Side-chain swaps in a minibinder against a DinB-like domain-containing protein

Target, a DinB-like domain-containing protein from an unclassified Blastomonas (possibly a single domain of it): MSRQFDTALALARYHLDTLEDAHCLWRPTERGPHVWHQEDGWRADWPEDESYAAGSPSIGWLCWHMLYWWSMALDHNFGDGALDRHGVIWPGSAEGFRAEFDRLTHAWQTVLADLQRRPDLAQEPVHWPVPGRNRADLAAWVNLELVKNAAEIGVLRFLYASEAEHDRITRAD

Starting binder, 72 residues: HISEEELEEQQQIFDLQLRLNDALELFFNGNKEESRQLFREVFREALKSGYYQLAGSVLAVYASLRYMDEEN

A model of the two together, with the target as the first chain:
């Protein structure tokens, strides 16, 4: 069990534990990856390029993206490898997201405990996200991805709060 | 199925991400100036290589760490 993961998780939860649906559904730019309510539930955009012209992802999309890469990492490296992006669903609410985030956290803590007991497994190759890397490198990558997405959400939460304040002041005029 | 070029790009991005993890470790171990320098190096390399989303993410991560540290 990695102390670095515990630190990464604490930073992530600093930004995630108080998320609300309004944060997730707010779009910071007119264009950018988002989550959409459709007939069969919620769907997340799949971005085609990463240029600045593509716009900013929403908090809801970043939440889905954490469920996506974590589920893929678990399935393709420790499961049957059948999962694809269409199998990862944004649950439609901040509360639903936190429930899935917590489930993935516990699954990952089991993986880390297994690596602690069997250090020889740390050298085993991974299949996703970059084939040929080892499981120790995957664990470091997970810590970074977690902190990265949480920090992006944190910046957007500051912008959301600023936009709401600006709108209130402007509307009163 | 990915091309040779795509695999090389994935390898480079992954290596940059591992270096960012090293910068996080330095920060939390109290080596904040070394951490800052490594964040800066990764940021510059990501920009030079055209990985603009990664470069933006580097800045967001560092800002979040500084904010959290100042709250403590």
């Amino acid at each position: 069990m990695s102390r670095q993961f515990d630190t990464a998780l604490a930073l992530a939860r600093y930004h995630l534990d108080t998320l609300e649906d309004a944060h997730c559904l707010w779009r910071p730019t007119e264009r950018g990856p988002h989550v959409w309510h459709q007939e069969d539930g919620w769907r997340a955009d799949w971005p085609e390029d990463e240029s600045y012209a593509a716009g900013s992802p929403s908090i809801g999309w970043l939440c889905w993206h954490m469920l996506y890469w974590w589920s893929m990492a678990l399935d393709h490296n420790f499961g049957d490898g059948a999962l694809d992006r269409h199998g990862v669903i944004w649950p439609g609410s901040a509360e639903g997201f936190r429930a899935e985030f917590d489930r993935l956290t516990h699954a990952w803590q089991t993986v880390l405990a297994d690596l602690q007991r069997r250090p020889d497994l740390a050298q085993e190759p991974v299949h996703w996200p970059v084939p040929g890397r080892n499981r120790a490198d995957l664990a470091a990558w997970v810590n970074l991805e977690l902190v990265k997405n949480a920090a992006e959400i944190g910046v957007l939460r500051f912008l959301y709060a600023s936009e709401a304040e600006h709108d209130r002041i402007t509307r009163a005029d | 199925h990915i091309s040779e070029e795509e695999l090389e790009e994935q390898q480079q991005i992954f290596d940059l991400q591992l270096r960012l993890n090293d910068a996080l470790e330095l920060f939390f171990n109290g080596n904040k100036e070394e951490s800052r320098q490594l964040f800066r190096e990764v940021f510059r390399e990501a920009l030079k290589s055209g990985y603009y989303q990664l470069a933006g993410s580097v800045l967001a991560v560092y800002a979040s760490l500084r904010y959290m540290d100042e709250e403590n």

The site comprised a mostly nonpolar helical surface of the target, including L11, W141, L144, V147 and A151, with polar residues such as Q4, H15 and D137 alongside, and a loop bearing P129, V130 and R133. The binder met it with helices 1 and 3. Nothing was tested at the bench, and all structures and effects on binding were model predictions. Each candidate was made by swapping binder residues in the best design so far, called the reference.

Candidate 1 combined L to R at position 18 with L to A at position 24, both in helix 1. The first leucine had rested against target D137, the second against target L144 and V147. Computed binding went down. The binder could not be placed with confidence, so its new contacts were unknown. Lost nonpolar contact was a plausible cause, but the two swaps could not be separated.

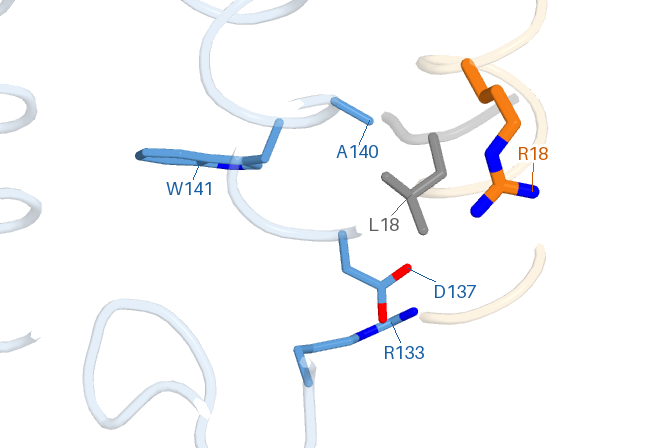
L to R at position 18 near target R133, D137, A140 and W141, with the old side chain gray, the new one orange and target residues blue. Throughout, dashed lines are the polar contacts of just the one model drawn; the description keeps to bonds found in a majority of the models.

Candidate 2 carried L to F at position 18 and, in helix 3, A to G at position 60. The leucine had touched target D137 and the alanine target A151. This design was inferior by the score and had no reliable placement. The ring may have crowded the interface, or glycine may have loosened the helix while removing a small contact.

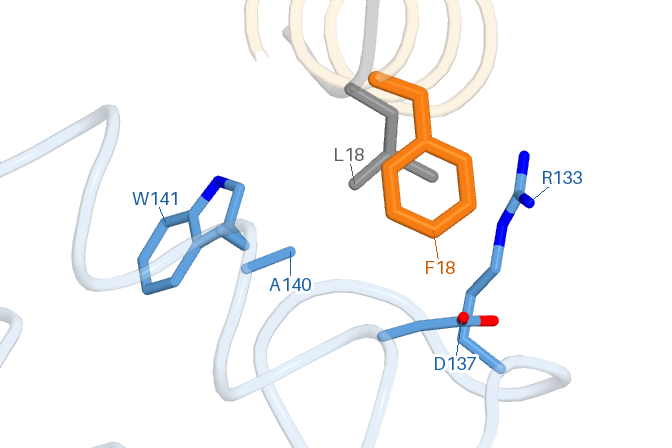
L to F at position 18, beside target R133, D137, A140 and W141.

In candidate 3 the only swap was N to D at position 21 in helix 1, where asparagine had hydrogen-bonded to target Q4 and lain against target A140. The modelled interaction got weaker, and the bound arrangement was uncertain. Aspartate has nearly the same shape, so the likely costs were a partly buried charge and the loss of a hydrogen-bond donor.

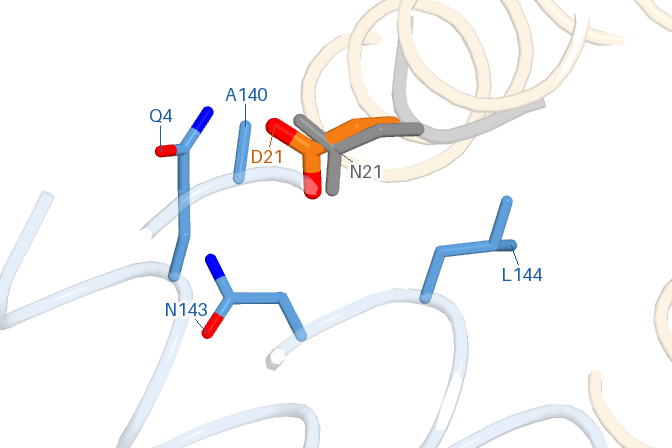
N to D at position 21, with target Q4, A140, N143 and L144.

Candidate 4 paired Q to A at position 17 with E to K at position 25, both in helix 1. The glutamine had hydrogen-bonded to target W141 and E145 and touched target L144, while the glutamate had only grazed target Q4. Computed binding was essentially unchanged, and the starting design remained the reference. Alanine still reached target L144, and lysine settled against target Q4. Either the glutamine's hydrogen bonds were worth little or other changes offset their loss.

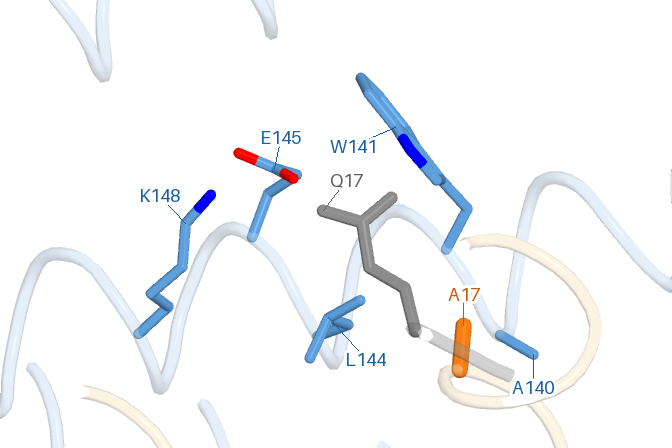
Q to A at position 17, facing target W141, L144, E145 and K148.

Candidate 5 introduced Q to R at position 10 and N to M at position 21. The glutamine, early in helix 1, had skimmed target P129 and V130, and the asparagine had contacted target Q4 and A140. The pair was superior by the score and became the reference. Arginine lay against target P129, and methionine spanned target Q4, N143 and L144. Given the aspartate result, position 21 seemed to suit a long nonpolar chain, although arginine may have shared in the gain.

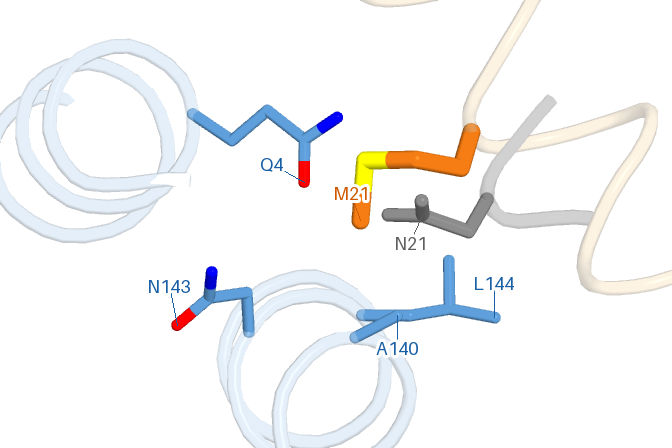
N to M at position 21, among target Q4, A140, N143 and L144.

Candidate 6 made a single swap, E to M at position 25, where glutamate now rested on target Q4. The modelled interaction got much stronger, and the swap was carried forward. Methionine extended along target R3, Q4 and T7, and binder R10 gained a hydrogen bond to the backbone of target P129. Polar residues also have nonpolar carbon surfaces, which methionine probably covered without the cost of stripping water from a carboxylate.

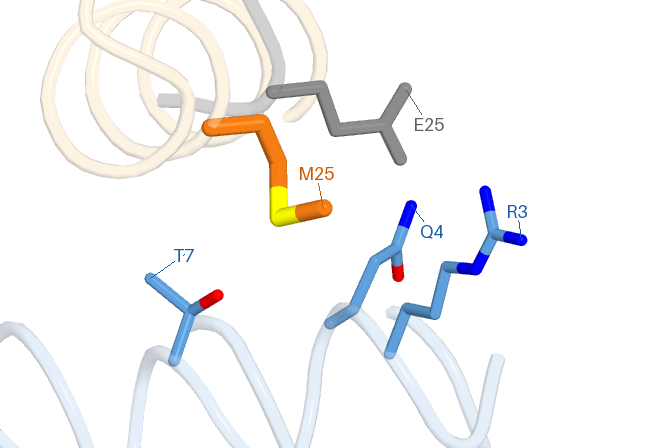
E to M at position 25, alongside target R3, Q4 and T7.

Candidate 7 joined Q to E at position 11 with M to S at position 21. The glutamine, in helix 1, had hydrogen-bonded to target R133 and the backbone of target P131, and the methionine had covered target Q4, N143 and L144. Computed binding went down sharply, and no trustworthy complex emerged. Serine was presumably too short to replace the methionine's packing. Glutamate might pair with arginine, but its side chain cannot donate a hydrogen bond to a backbone carbonyl, so either swap could have contributed.

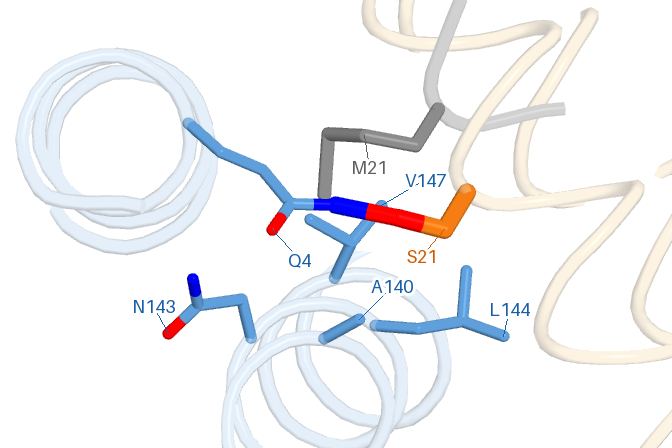
M to S at position 21, with target Q4, N143, L144 and V147.

Candidate 8 changed Y to D at position 67, late in helix 3, where tyrosine had leaned on target Y14 and F158. Computed binding went up, making this the new reference. Aspartate kept contact with both aromatic residues and added hydrogen bonding to target Y14 through its side chain and backbone. These polar contacts apparently outweighed the loss of the ring.

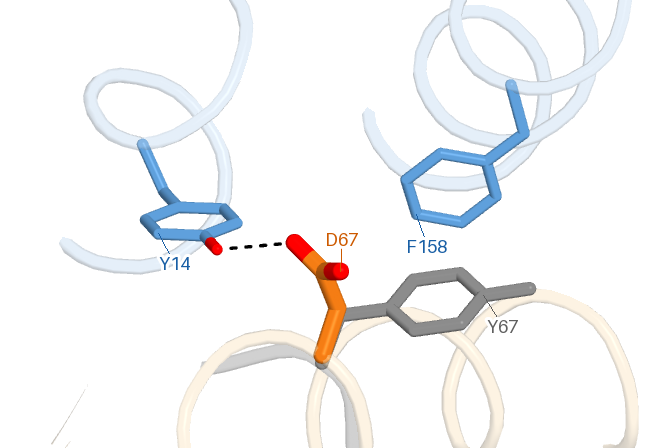
Y to D at position 67, next to target Y14 and F158.

Candidate 9 altered the neighbouring residue, M to Y at position 68. Methionine had been nestled against target L11 and Y14. The candidate was far inferior by the score. Tyrosine kept both partners and also reached target A10, while binder F28 lost that same alanine and binder F14 lost target L144. The rigid ring may have disturbed the fit, though the contacts did not clearly explain so large a drop.

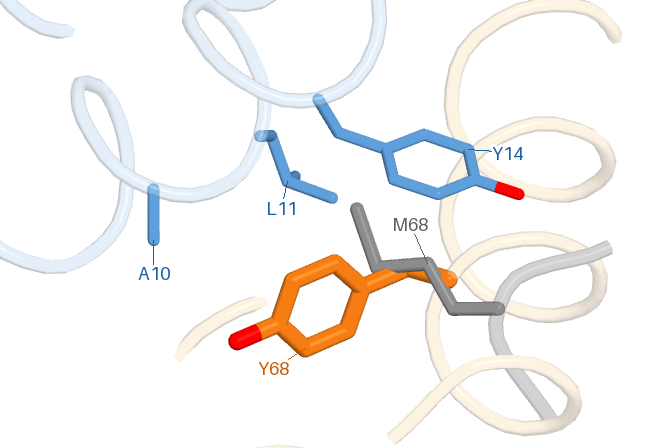
M to Y at position 68, with target A10, L11 and Y14.

Candidate 10 combined V to D at position 61 with S to V at position 64, both in helix 3. The valine had sat against target V147 and A151, and the serine had hydrogen-bonded to target H15. The modelled interaction got much weaker, leaving the binder's position unresolved. A charge facing a nonpolar patch and the removal of a bonding hydroxyl were both credible causes.

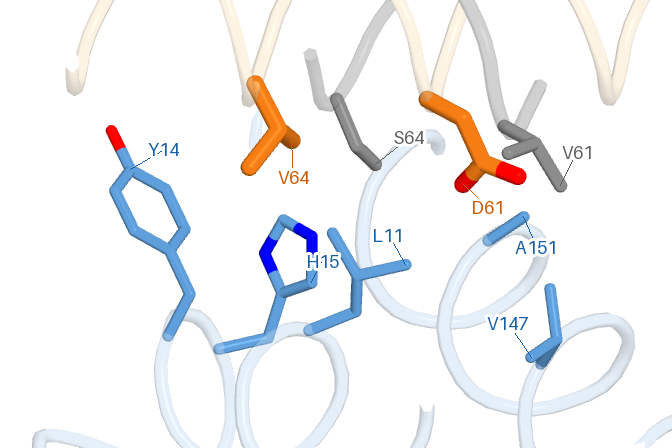
V to D at position 61 and S to V at position 64, near target L11, H15, V147 and A151.

In candidate 11 the swap was L to I at position 18, where leucine by now touched target L144. The design was about level with the reference by the score and was not retained. Isoleucine made the same contact, suggesting that branching mattered little in an aliphatic side chain of this size.

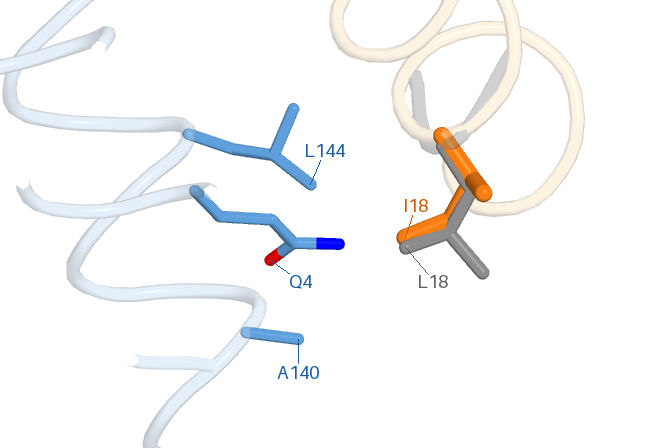
L to I at position 18, beside target Q4, A140 and L144.

Candidate 12 carried F to K at position 14 and L to K at position 18. The phenylalanine, in helix 1, had packed among target R133, D137, W141 and L144, and the leucine had shared target L144. Computed binding went down steeply. Neither lysine held a consistent contact, binder R10 lost its hydrogen bond to target P129, and binder M21 lost target N143. This patch appeared to need nonpolar cover despite the nearby aspartate.

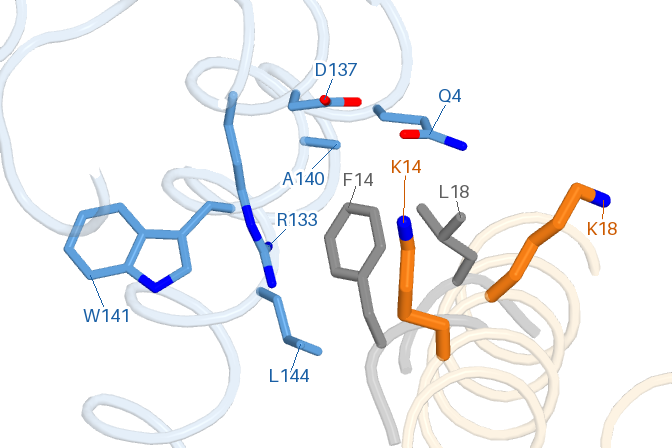
F to K at position 14 and L to K at position 18, with target R133, D137, W141 and L144.

Candidate 13 changed M to G at position 68, where methionine had contacted target L11 and Y14. The modelled interaction got far weaker, and the complex could not be predicted reliably. Glycine offers no side chain for packing and may have frayed the helix end. Together with the tyrosine result, this pointed to a need for moderate, flexible bulk.

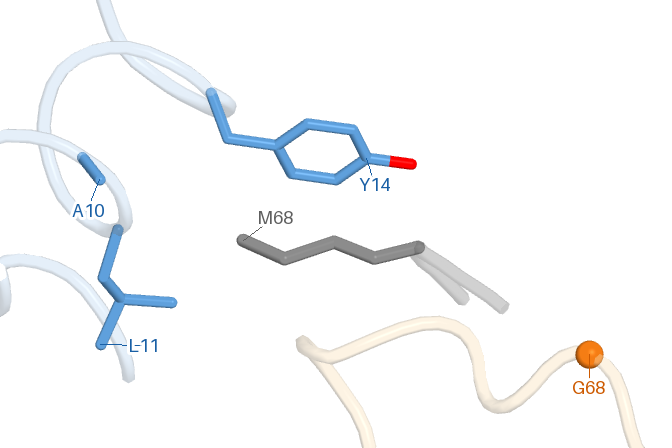
M to G at position 68, overlaid on the reference pose, with target A10, L11 and Y14.

Candidate 14 paired L to M at position 20 in helix 1 with G to K at position 56 in helix 3. Neither old residue had a persistent target contact in the reference. Computed binding went up, and both swaps were kept. Methionine only brushed target L144, V147 and K148, lysine found no lasting partner, and binder S64 gained packing against target H15. These small changes left the gain largely unexplained, although replacing glycine may have steadied helix 3.

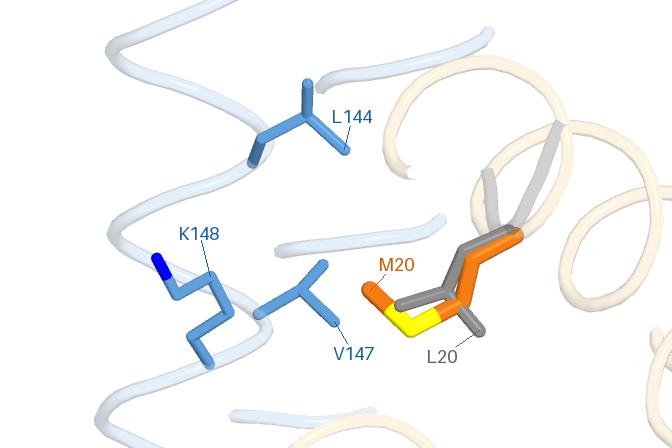
L to M at position 20, near target L144, V147 and K148.

Candidate 15 combined Q to K at position 17 with S to D at position 64. The glutamine had touched target L144, and the serine had hydrogen-bonded to and rested on target H15. By the score, the result was far inferior. Lysine formed a salt bridge with target E145 but came close to the like charge of target K148. Aspartate kept the bond to target H15 and touched target A151, while binder F14 and L18 both lost target L144. Repulsion, charge burial or disturbed packing may have outweighed the salt bridge.

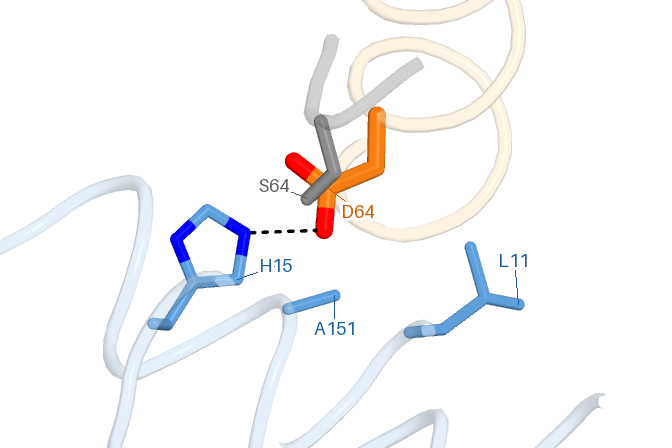
S to D at position 64, with target L11, H15 and A151.

The best design overall was candidate 14, which was far superior to the start by the score and had a confidently predicted interface. It differed from the starting binder by R10, M20, M21, M25, K56 and D67.

Final binder: HISEEELEERQQIFDLQLRMMDALMLFFNGNKEESRQLFREVFREALKSGYYQLAKSVLAVYASLRDMDEEN

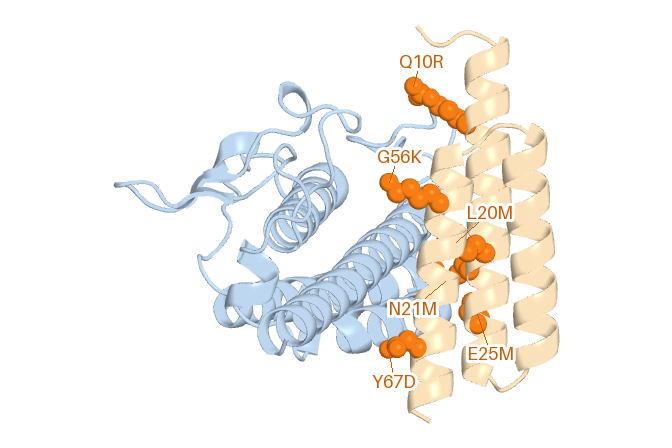
The final complex, with the target pale blue, the binder pale orange and side chains that differ from the start as orange spheres.

Overall, the predictions favored a nonpolar stripe along binder helix 1. Aromatic F14 and aliphatic L18 (or isoleucine) faced the region of target W141 and L144, M21 and L24 reached target V147, and M25 and F28 lay over target T7. Methionine at position 25 gave the clearest gain from a single swap. Binder R10 and Q11 supplied hydrogen bonds to the target loop, though neither was varied alone. On helix 3, the favored pattern was small nonpolar residues at positions 60 and 61, serine at 64 facing target H15, aspartate at 67 bonding to target Y14, and methionine at 68. Binder M20 and K56 were supported only as a pair.

The predictions disfavored aspartate at binder position 21 and both tyrosine and glycine at 68. With less certainty, because the swaps came in pairs, they also argued against charges at positions 11, 14, 17, 18, 61 and 64, a ring at 18, valine at 64, and shorter side chains at 21, 24 and 60.